# Nanobody substitutions at the surface of a DUF192 protein

The target was a bacterial DUF192 domain-containing protein, possibly represented here by a single domain. The site was a surface formed mostly by loops, with exposed aromatic and aliphatic side chains. All structures were predicted, and every effect came from comparing computed interfaces rather than from measurement.

Target sequence: MSILKNNTLLTQKDTHAQTFYARFKGLLGKNSFTSGEALILTPCKSIHTFFMKFPIDAIFINAQGEILALYPDLKPNRLTKFYCHAKSVIEVPIGTIQKWNLKVGESLCIN

Starting nanobody: QVQLVESGGGLVQPGGSLRLSCAASGFTSSNFVEGWFRQDPGKEREFVAALDVSIGLTAYADSVKGRFTISRDNAKNTLYLQMNNPKPEDTAVYYCARIELLDGSRYGIYELYWGQGTQVTVSS

Folding the sequences together gives this model.
């Protein structure tokens, strides 16, 4: 599974957490992300980062893949706002939002 | 119908101790995280501590680590914050929070509930 912006490959590995088991495992026990990794929570409109051991970048998208909100360097022990139109939250290593120059209103394609 | 009620606030001397309680009622979900936040007037609420008793995890803000302890009495459906060795900078309104999680998720939030708050004042 991959994430594309304007047909440009952004990641080569991701974990789509649609199932109960995948959503439960999430980021529990991880000490870091590997470059190119992503965790996709679906359905999801808000997250918390309690108990996390490292910061992440978080990207909120609607069902069409449009970016609704961006949280660069979302630190542990935080809550996000609720985004009523969000379908998914994409969790990626810190710096990914800046590296890929992501902006609210742009669309991502998730294969 | 759901409710969170904080109690146990008040005036405390530096180096003393105080225990805050948060009684939860009307909640039916078993998939949640609970926590304490605090707020100075005109500022955003600041994280203090969180507990997920079902997986045995706690988290603390650096400013309170080693001094404050979060715990829960499941039979009483009550969350506690034990505040040992409080400092003047711990003076704030303390809120308990209940973070109801999406089914099967430890990070996705379904609903967030807050109590009304209880004042803690640490005197000199």
């Amino acid at each position: 599974m991959s994430i594309l912006k304007n047909n440009t490959l952004l990641t080569q590995k991701d974990t789509h957490a649609q199932t109960f088991y995948a959503r439960f495992k999430g980021l529990l026990g991880k000490n870091s992300f590997t470059s190119g990794e992503a965790l996709i929570l679906t359905p999801c409109k808000s997250i918390h980062t309690f108990f996390m051991k490292f910061p992440i970048d978080a990207i909120f998208i609607n069902a069409q893949g449009e970016i609704l909100a961006l949280y660069p360097d979302l630190k542990p022990n935080r809550l996000t706002k609720f985004y009523c139109h969000a379908k998914s939250v994409i969790e990626v290593p810190i710096g990914t939002i800046q590296k890929w120059n992501l902006k609210v209103g742009e669309s991502l394609c998730i294969n | 119908q759901v409710q969170l009620v904080e109690s146990g606030g008040g005036l405390v001397q530096p180096g003393g101790s105080l225990r805050l309680s948060c009684a939860a009622s009307g909640f039916t979900s078993s998939n949640f995280v609970e926590g304490w936040f605090r707020q100075d007037p005109g500022k955003e609420r600041e994280f203090v501590a969180a507990l997920d008793v079902s997986i045995g995890l706690t988290a603390y803000a650096d400013s309170v680590k080693g001094r404050f302890t979060i715990s829960r009495d499941n039979a009483k459906n009550t969350l506690y914050l034990q505040m040992n060795n409080p400092k003047p900078e711990d003076t704030a309104v303390y809120y308990c929070a209940r973070i109801e999680l999406l089914d099967g998720s430890r990070y996705g939030i379904y609903e967030l509930y807050w109590g009304q708050g209880t004042q803690v004042t640490v005197s000199s």

Residues were numbered sequentially along each chain, not by an antibody scheme. Initially, the nanobody's CDR1, CDR2 and framework gathered around target F50, F51 and L79, while CDR3 lay along target S46 to H48 and reached target F24. Each trial modified the parent sequence, meaning the best design up to that point. Substituted positions always refer to the nanobody.

## The CDR3 loop

Trial 1 changed Y to I at position 107. The tyrosine had packed against target G26, L27, L28, H48 and M52, and hydrogen-bonded to the backbone of target L28. The substitution was predicted to improve binding and was carried forward. Isoleucine kept a backbone-to-backbone hydrogen bond with target H48 but packed against target F24, L41 and I47, a nonpolar group that plausibly suited a compact, branched side chain.

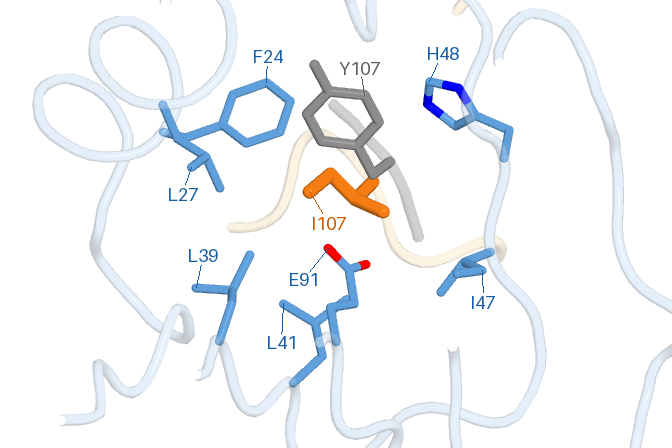
Y to I at position 107 near target F24, L41, I47 and H48, with the old side chain in gray, the new one in orange and target residues in blue. In every panel, a dashed line is a polar contact in that particular model; only those that persist from model to model count as bonds in the text.

Trial 2 combined L to Q at position 101, D to P at 103, R to K at 106 and G to I at 108. L101 had grazed target H48, and D103 had lacked a stable contact. R106 had rested on target Y21 and F24, while G108 had skimmed target L41, C44, S46 and I47. Predicted affinity increased, and this variant became the parent sequence. Q101 hydrogen-bonded to target H48, I108 packed against target L41 and C44, K106 stayed on target F24, and P103 brushed target R23. The added hydrogen bond and nonpolar packing may both have helped, but no substitution was isolated.

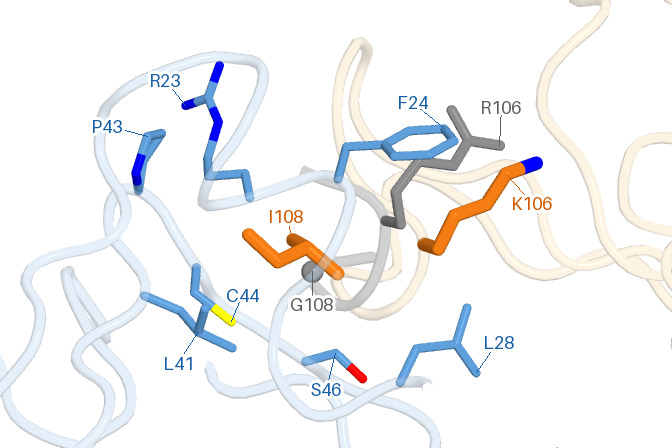
R to K at position 106 and G to I at 108, with target F24, L41 and C44.

Trial 3 changed I to T at position 99 and L to F at 102. I99 had contacted target F50 and L79, and L102 target P43. The pair was strongly disfavored by the calculation. T99 made only marginal contacts, F102 found no lasting partner, and Q101 lost its hydrogen bond. Threonine was probably too small and polar for this hydrophobic patch, although position 102 may have contributed.

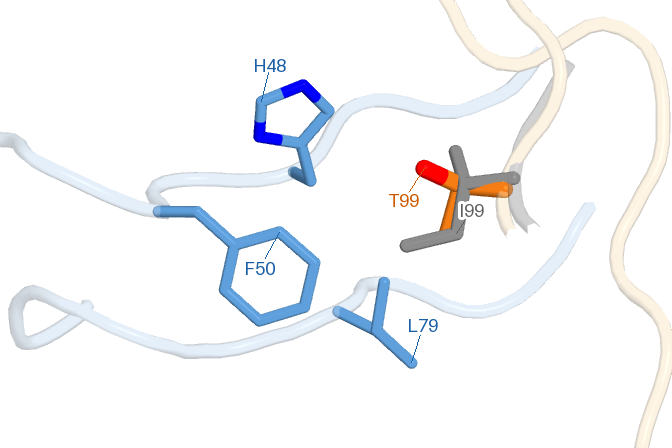
I to T at position 99, with target H48, F50 and L79.

## The surface around target F50 and F51

In trial 4, the substitution was V to T at position 33, a CDR1 residue lying against target F51. The predicted effect was strongly negative. Threonine still touched the same ring, so the contacts alone offered no explanation. Because the two residues are nearly identical in shape, the likely cost was placing a hydroxyl in nonpolar surroundings.

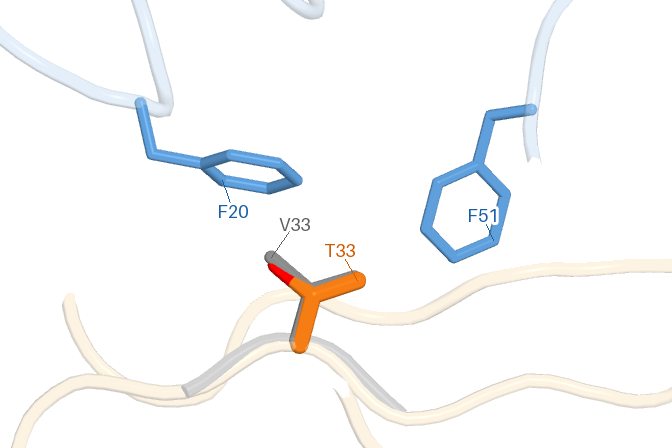
V to T at position 33 near target F20 and F51, with the old binder laid onto the new pose.

Trial 5 introduced L to F at position 51, D to T at 52, A to L at 59 and L to V at 112. D52 and A59 had packed against target F51, while L51 had grazed that ring and L112 had grazed target L79. Predicted affinity decreased. L59 reached target F50, F51 and N77, T52 stayed on target F51, and V112 met target L79. However, the new phenylalanine made no stable contact, and nanobody A50 lost target F51. Extra bulk in CDR2 may have disturbed the fit around the ring.

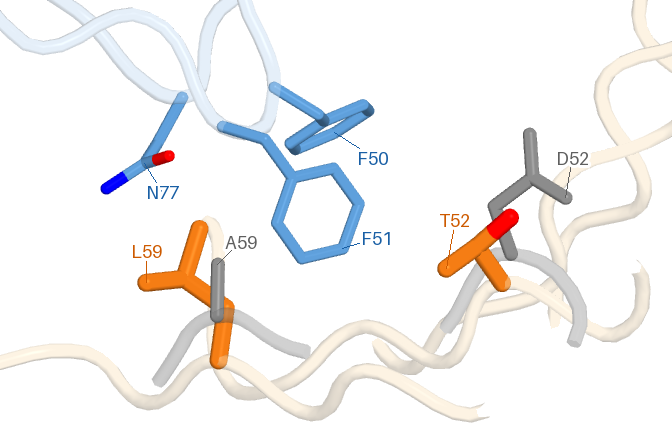
A to L at position 59 and D to T at 52, with target F50, F51 and N77.

Trial 6 comprised V to I at position 33, L to I at 57, G to P at 104 and I to G at 108. V33 and L57 had contacted target F51, G104 had shared a backbone hydrogen bond with target F24, and I108 had covered target L41 and C44. The set was predicted to impair binding severely. Both new isoleucines retained target F51, but the pose shifted and positions 104 and 108 kept only glancing contacts. Proline's constrained backbone and the removal of the side chain at 108 were both plausible causes.

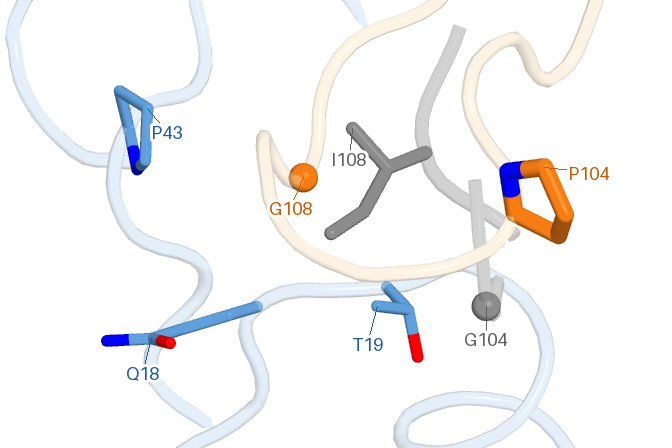
I to G at position 108 and G to P at 104 near target Q18, T19 and P43, with the old binder laid onto the new pose.

Trial 7 made the substitutions A to H at position 50, S to D at 105, I to N at 108 and I to Y at 109. A50 had sat against target F50 and F51, S105 against target R23, and I108 against target L41 and C44. I109 had lain along target S46, I47 and H48. The calculation heavily disfavored this variant. No reliable binding pose emerged, so crowding at 50 or 109 and added polarity at 108 remained conjectures.

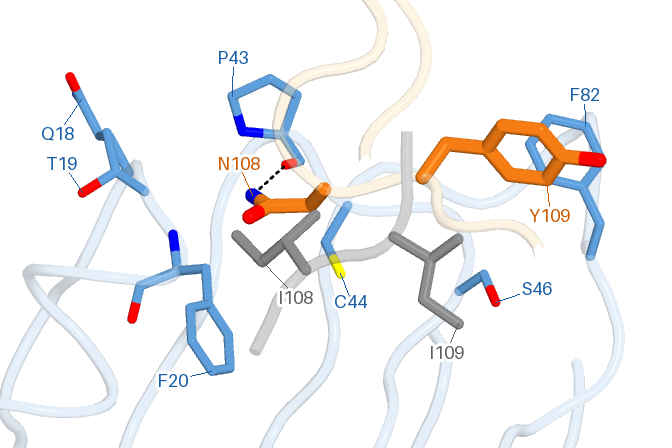
I to N at position 108 and I to Y at 109, with target P43, C44, S46 and F82.

## CDR3 and its flanking contacts

Trial 8 changed only I to L at position 108, which had packed against target L41 and C44. The predicted effect was negative. Leucine had the same partners, leaving the difference unexplained by contacts. Isoleucine's branching close to the backbone may have better supported an extended loop.

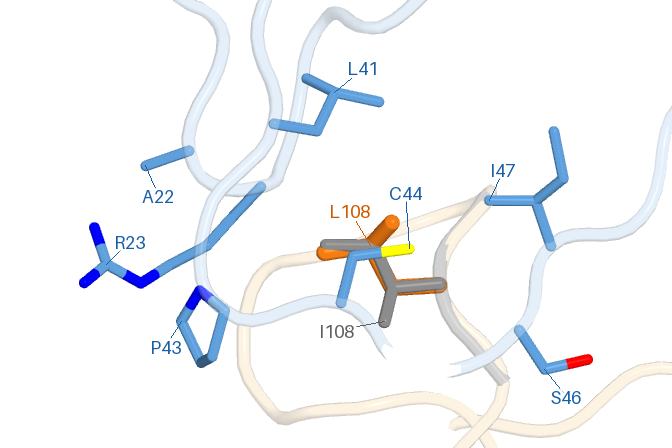
I to L at position 108, with target L41, P43 and C44.

Trial 9 combined A to S at position 59, G to L at 104, S to K at 105 and L to G at 112. The original residues had met target F51, the backbone of target F24, target R23 and, faintly, target L79, respectively. Predicted affinity fell sharply. S59 stayed on target F51, but L104 and K105 had no persistent partners. The pose moved, and Q101 and K106 lost their hydrogen bonds to target H48. An altered CDR3 conformation was a possible cause.

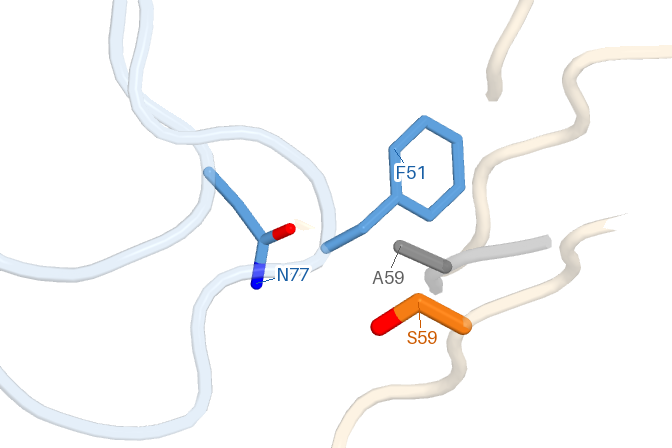
A to S at position 59, with target F51 and N77.

Trial 10 examined L to G at position 112 alone, where leucine had only brushed target L79. This substitution was predicted to impair binding. Glycine made no stable contact, and the pose shifted, separating nanobody F37 from target L79 and nanobody A50 from target F51. A side chain here may have braced the base of CDR3 despite its minimal target contact.

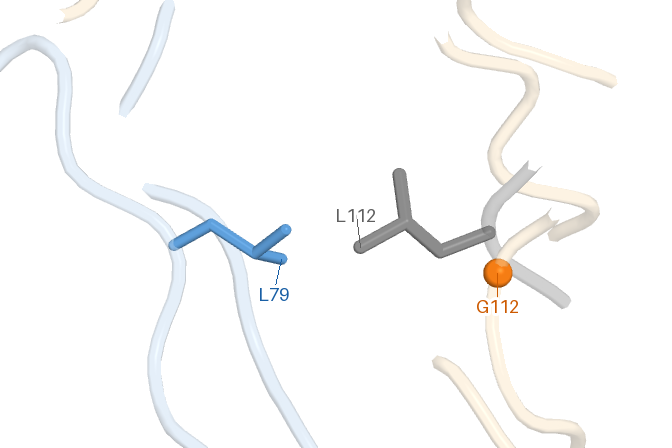
L to G at position 112, with target L79.

Trial 11 changed I to Y at position 107, restoring the starting residue. The isoleucine had contacted target G26, L41 and I47. Predicted affinity was essentially unchanged, and the parent sequence was retained. Tyrosine packed against target L27 and M52 and preserved the backbone bond with target H48. Isoleucine's advantage in trial 1 therefore seemed to depend on the neighboring residues, which had since changed.

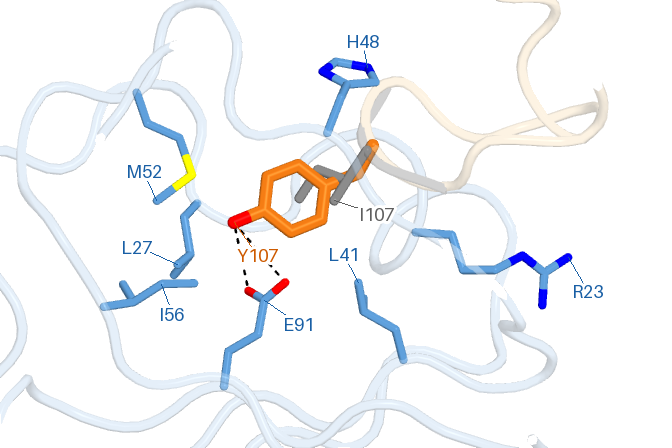
I to Y at position 107, with target L27, L41, H48 and M52.

## The CDR2 and CDR3 faces of the interface

Trial 12 paired A to K at position 50 with S to N at 105. A50 had touched target F50 and F51, and S105 target R23. The predicted effect was large and negative, and the complex could not be modelled with confidence. As in trial 7, a large polar residue at 50 may have obstructed the two rings, but both trials also altered position 105.

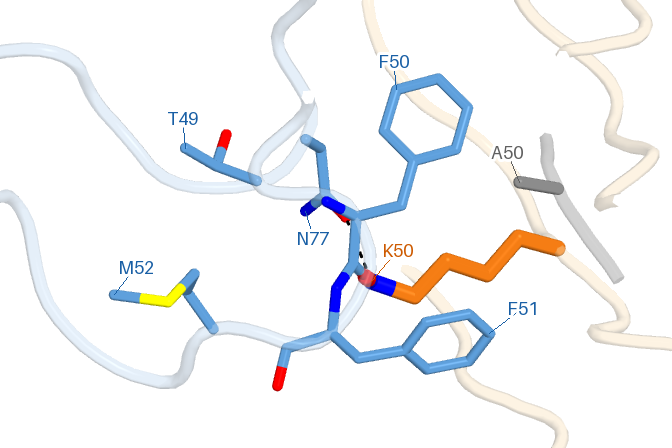
A to K at position 50, with target F50, F51 and N77.

Trial 13 changed A to Y at position 59 and S to Y at 105, residues that had rested on target F51 and R23, respectively. The calculation strongly disfavored the pair. Y59 contacted target F50 and F51, and Y105 reached target Q18 and R23. Meanwhile, nanobody V33 and A50 lost target F51, and nanobody F37 lost target F50. The ring at 59 may have displaced established packing.

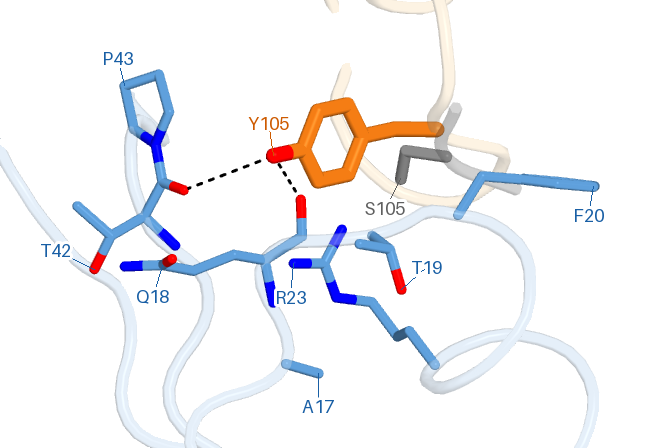
S to Y at position 105, with target Q18, T19 and R23.

Trial 14 changed Y to S at position 110 and L to V at 112. The old side chains had only skimmed target F82 and L79, respectively. The variant was favored by the calculation and became the parent sequence. Both contacts stayed marginal, while nanobody V33 gained target F50. The contacts did little to explain the result, though smaller peripheral residues may have let the interface settle.

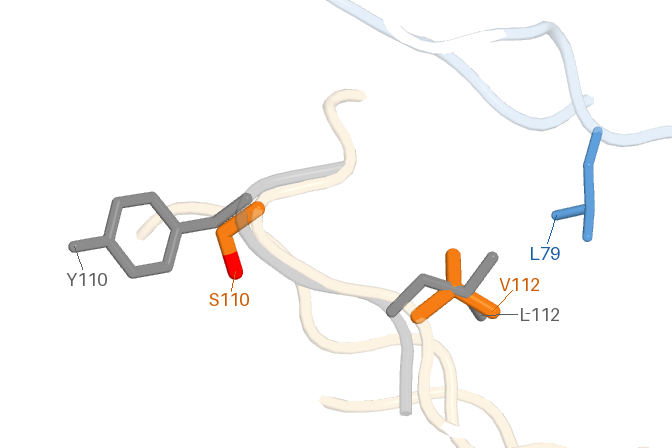
L to V at position 112 and Y to S at 110, with target L79.

Trial 15 introduced L to Y at position 51, A to Y at 59, I to P at 107 and I to Y at 108. L51 had grazed target F51 and A59 had packed against it. I107 had formed its backbone bond with target H48, and I108 had contacted target L41 and C44. Predicted affinity decreased greatly, and no dependable pose was obtained. Proline cannot donate a backbone hydrogen bond, and the three tyrosines may have added crowding.

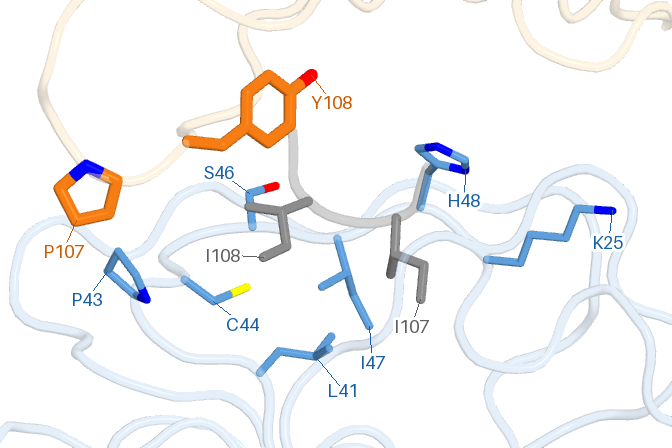
I to Y at position 108 and I to P at 107 near target L41, C44 and H48, with the variant laid onto the earlier design's pose.

Trial 16 comprised V to Y at position 33, L to E at 51, D to N at 52 and L to G at 57. All four had touched target F51, L51 only lightly, and V33 had also met target F50. The set was predicted to impair binding substantially. Y33 extended to target H48 and N52 kept target F51, but E51 and G57 made little or no contact. Nanobody F37 and A50 each lost a ring contact, suggesting a poorer fit around the two phenylalanines.

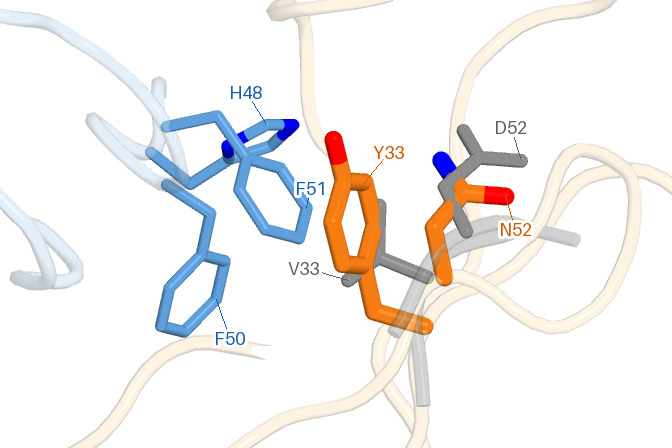
V to Y at position 33 and D to N at 52, with target H48, F50 and F51.

Trial 17 changed I to D at position 109. The isoleucine had packed along target S46, I47 and H48 and paired its backbone with target S46. The predicted effect was strongly negative. Aspartate merely brushed target F82, the pose shifted, and I107 lost its backbone bond with target H48, although K106 gained a salt bridge with target E91. A charged side chain probably could not replace the packing that held CDR3 in register.

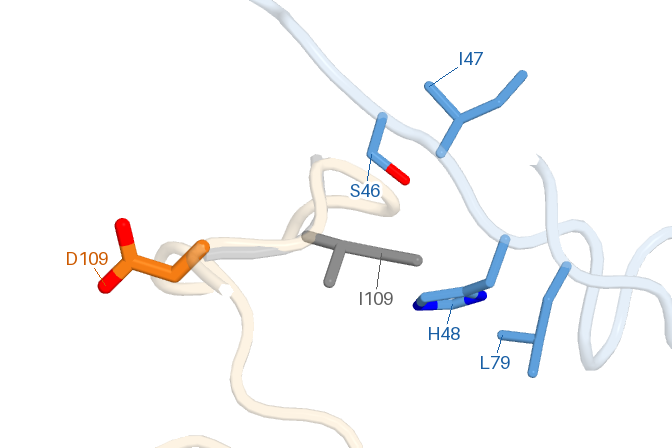
I to D at position 109, with target S46, I47 and H48.

## What the predictions favored

The best design came from trial 14 and also carried the substitutions from trials 1 and 2. Its interface was modelled with confidence, and its predicted binding was far better than that of the starting nanobody.

Final nanobody: QVQLVESGGGLVQPGGSLRLSCAASGFTSSNFVEGWFRQDPGKEREFVAALDVSIGLTAYADSVKGRFTISRDNAKNTLYLQMNNPKPEDTAVYYCARIEQLPGSKIIISEVYWGQGTQVTVSS

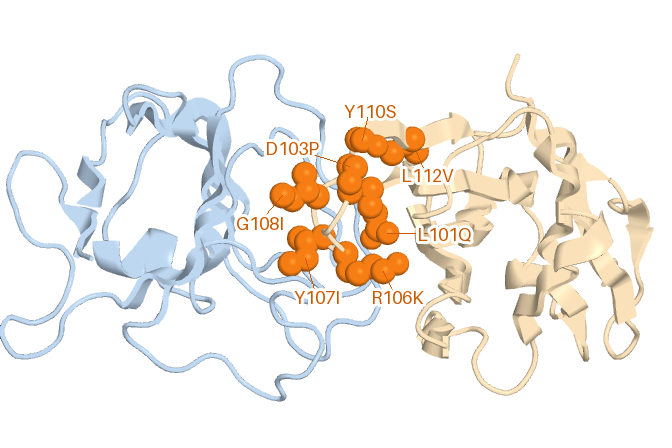
The final complex, with the target in pale blue, the nanobody in pale orange and side chains that differ from the start as orange spheres.

The predictions favored a close, largely nonpolar fit around target F50, F51 and L79, supplied by nanobody V33, F37, F47, A50, L57, A59, I99 and W114. Valine was preferred to threonine at 33. Every variant that enlarged A50 or A59 was disfavored, although always alongside other substitutions.

In CDR3, the predictions favored backbone pairing of positions 107 and 109 with target H48 and S46, supported by hydrophobic side chains. Position 107 accepted isoleucine or tyrosine, 108 preferred isoleucine to leucine against target L41 and C44, and 109 strongly preferred isoleucine to aspartate. Q101, which hydrogen-bonded to target H48, and the smaller S110 and V112 were supported only as parts of combinations. The calculations argued against a hydroxyl at 33, a negative charge at 109 and glycine at 112 and, less directly, against proline at 104 or 107 and bulky residues crowding the target's paired phenylalanines.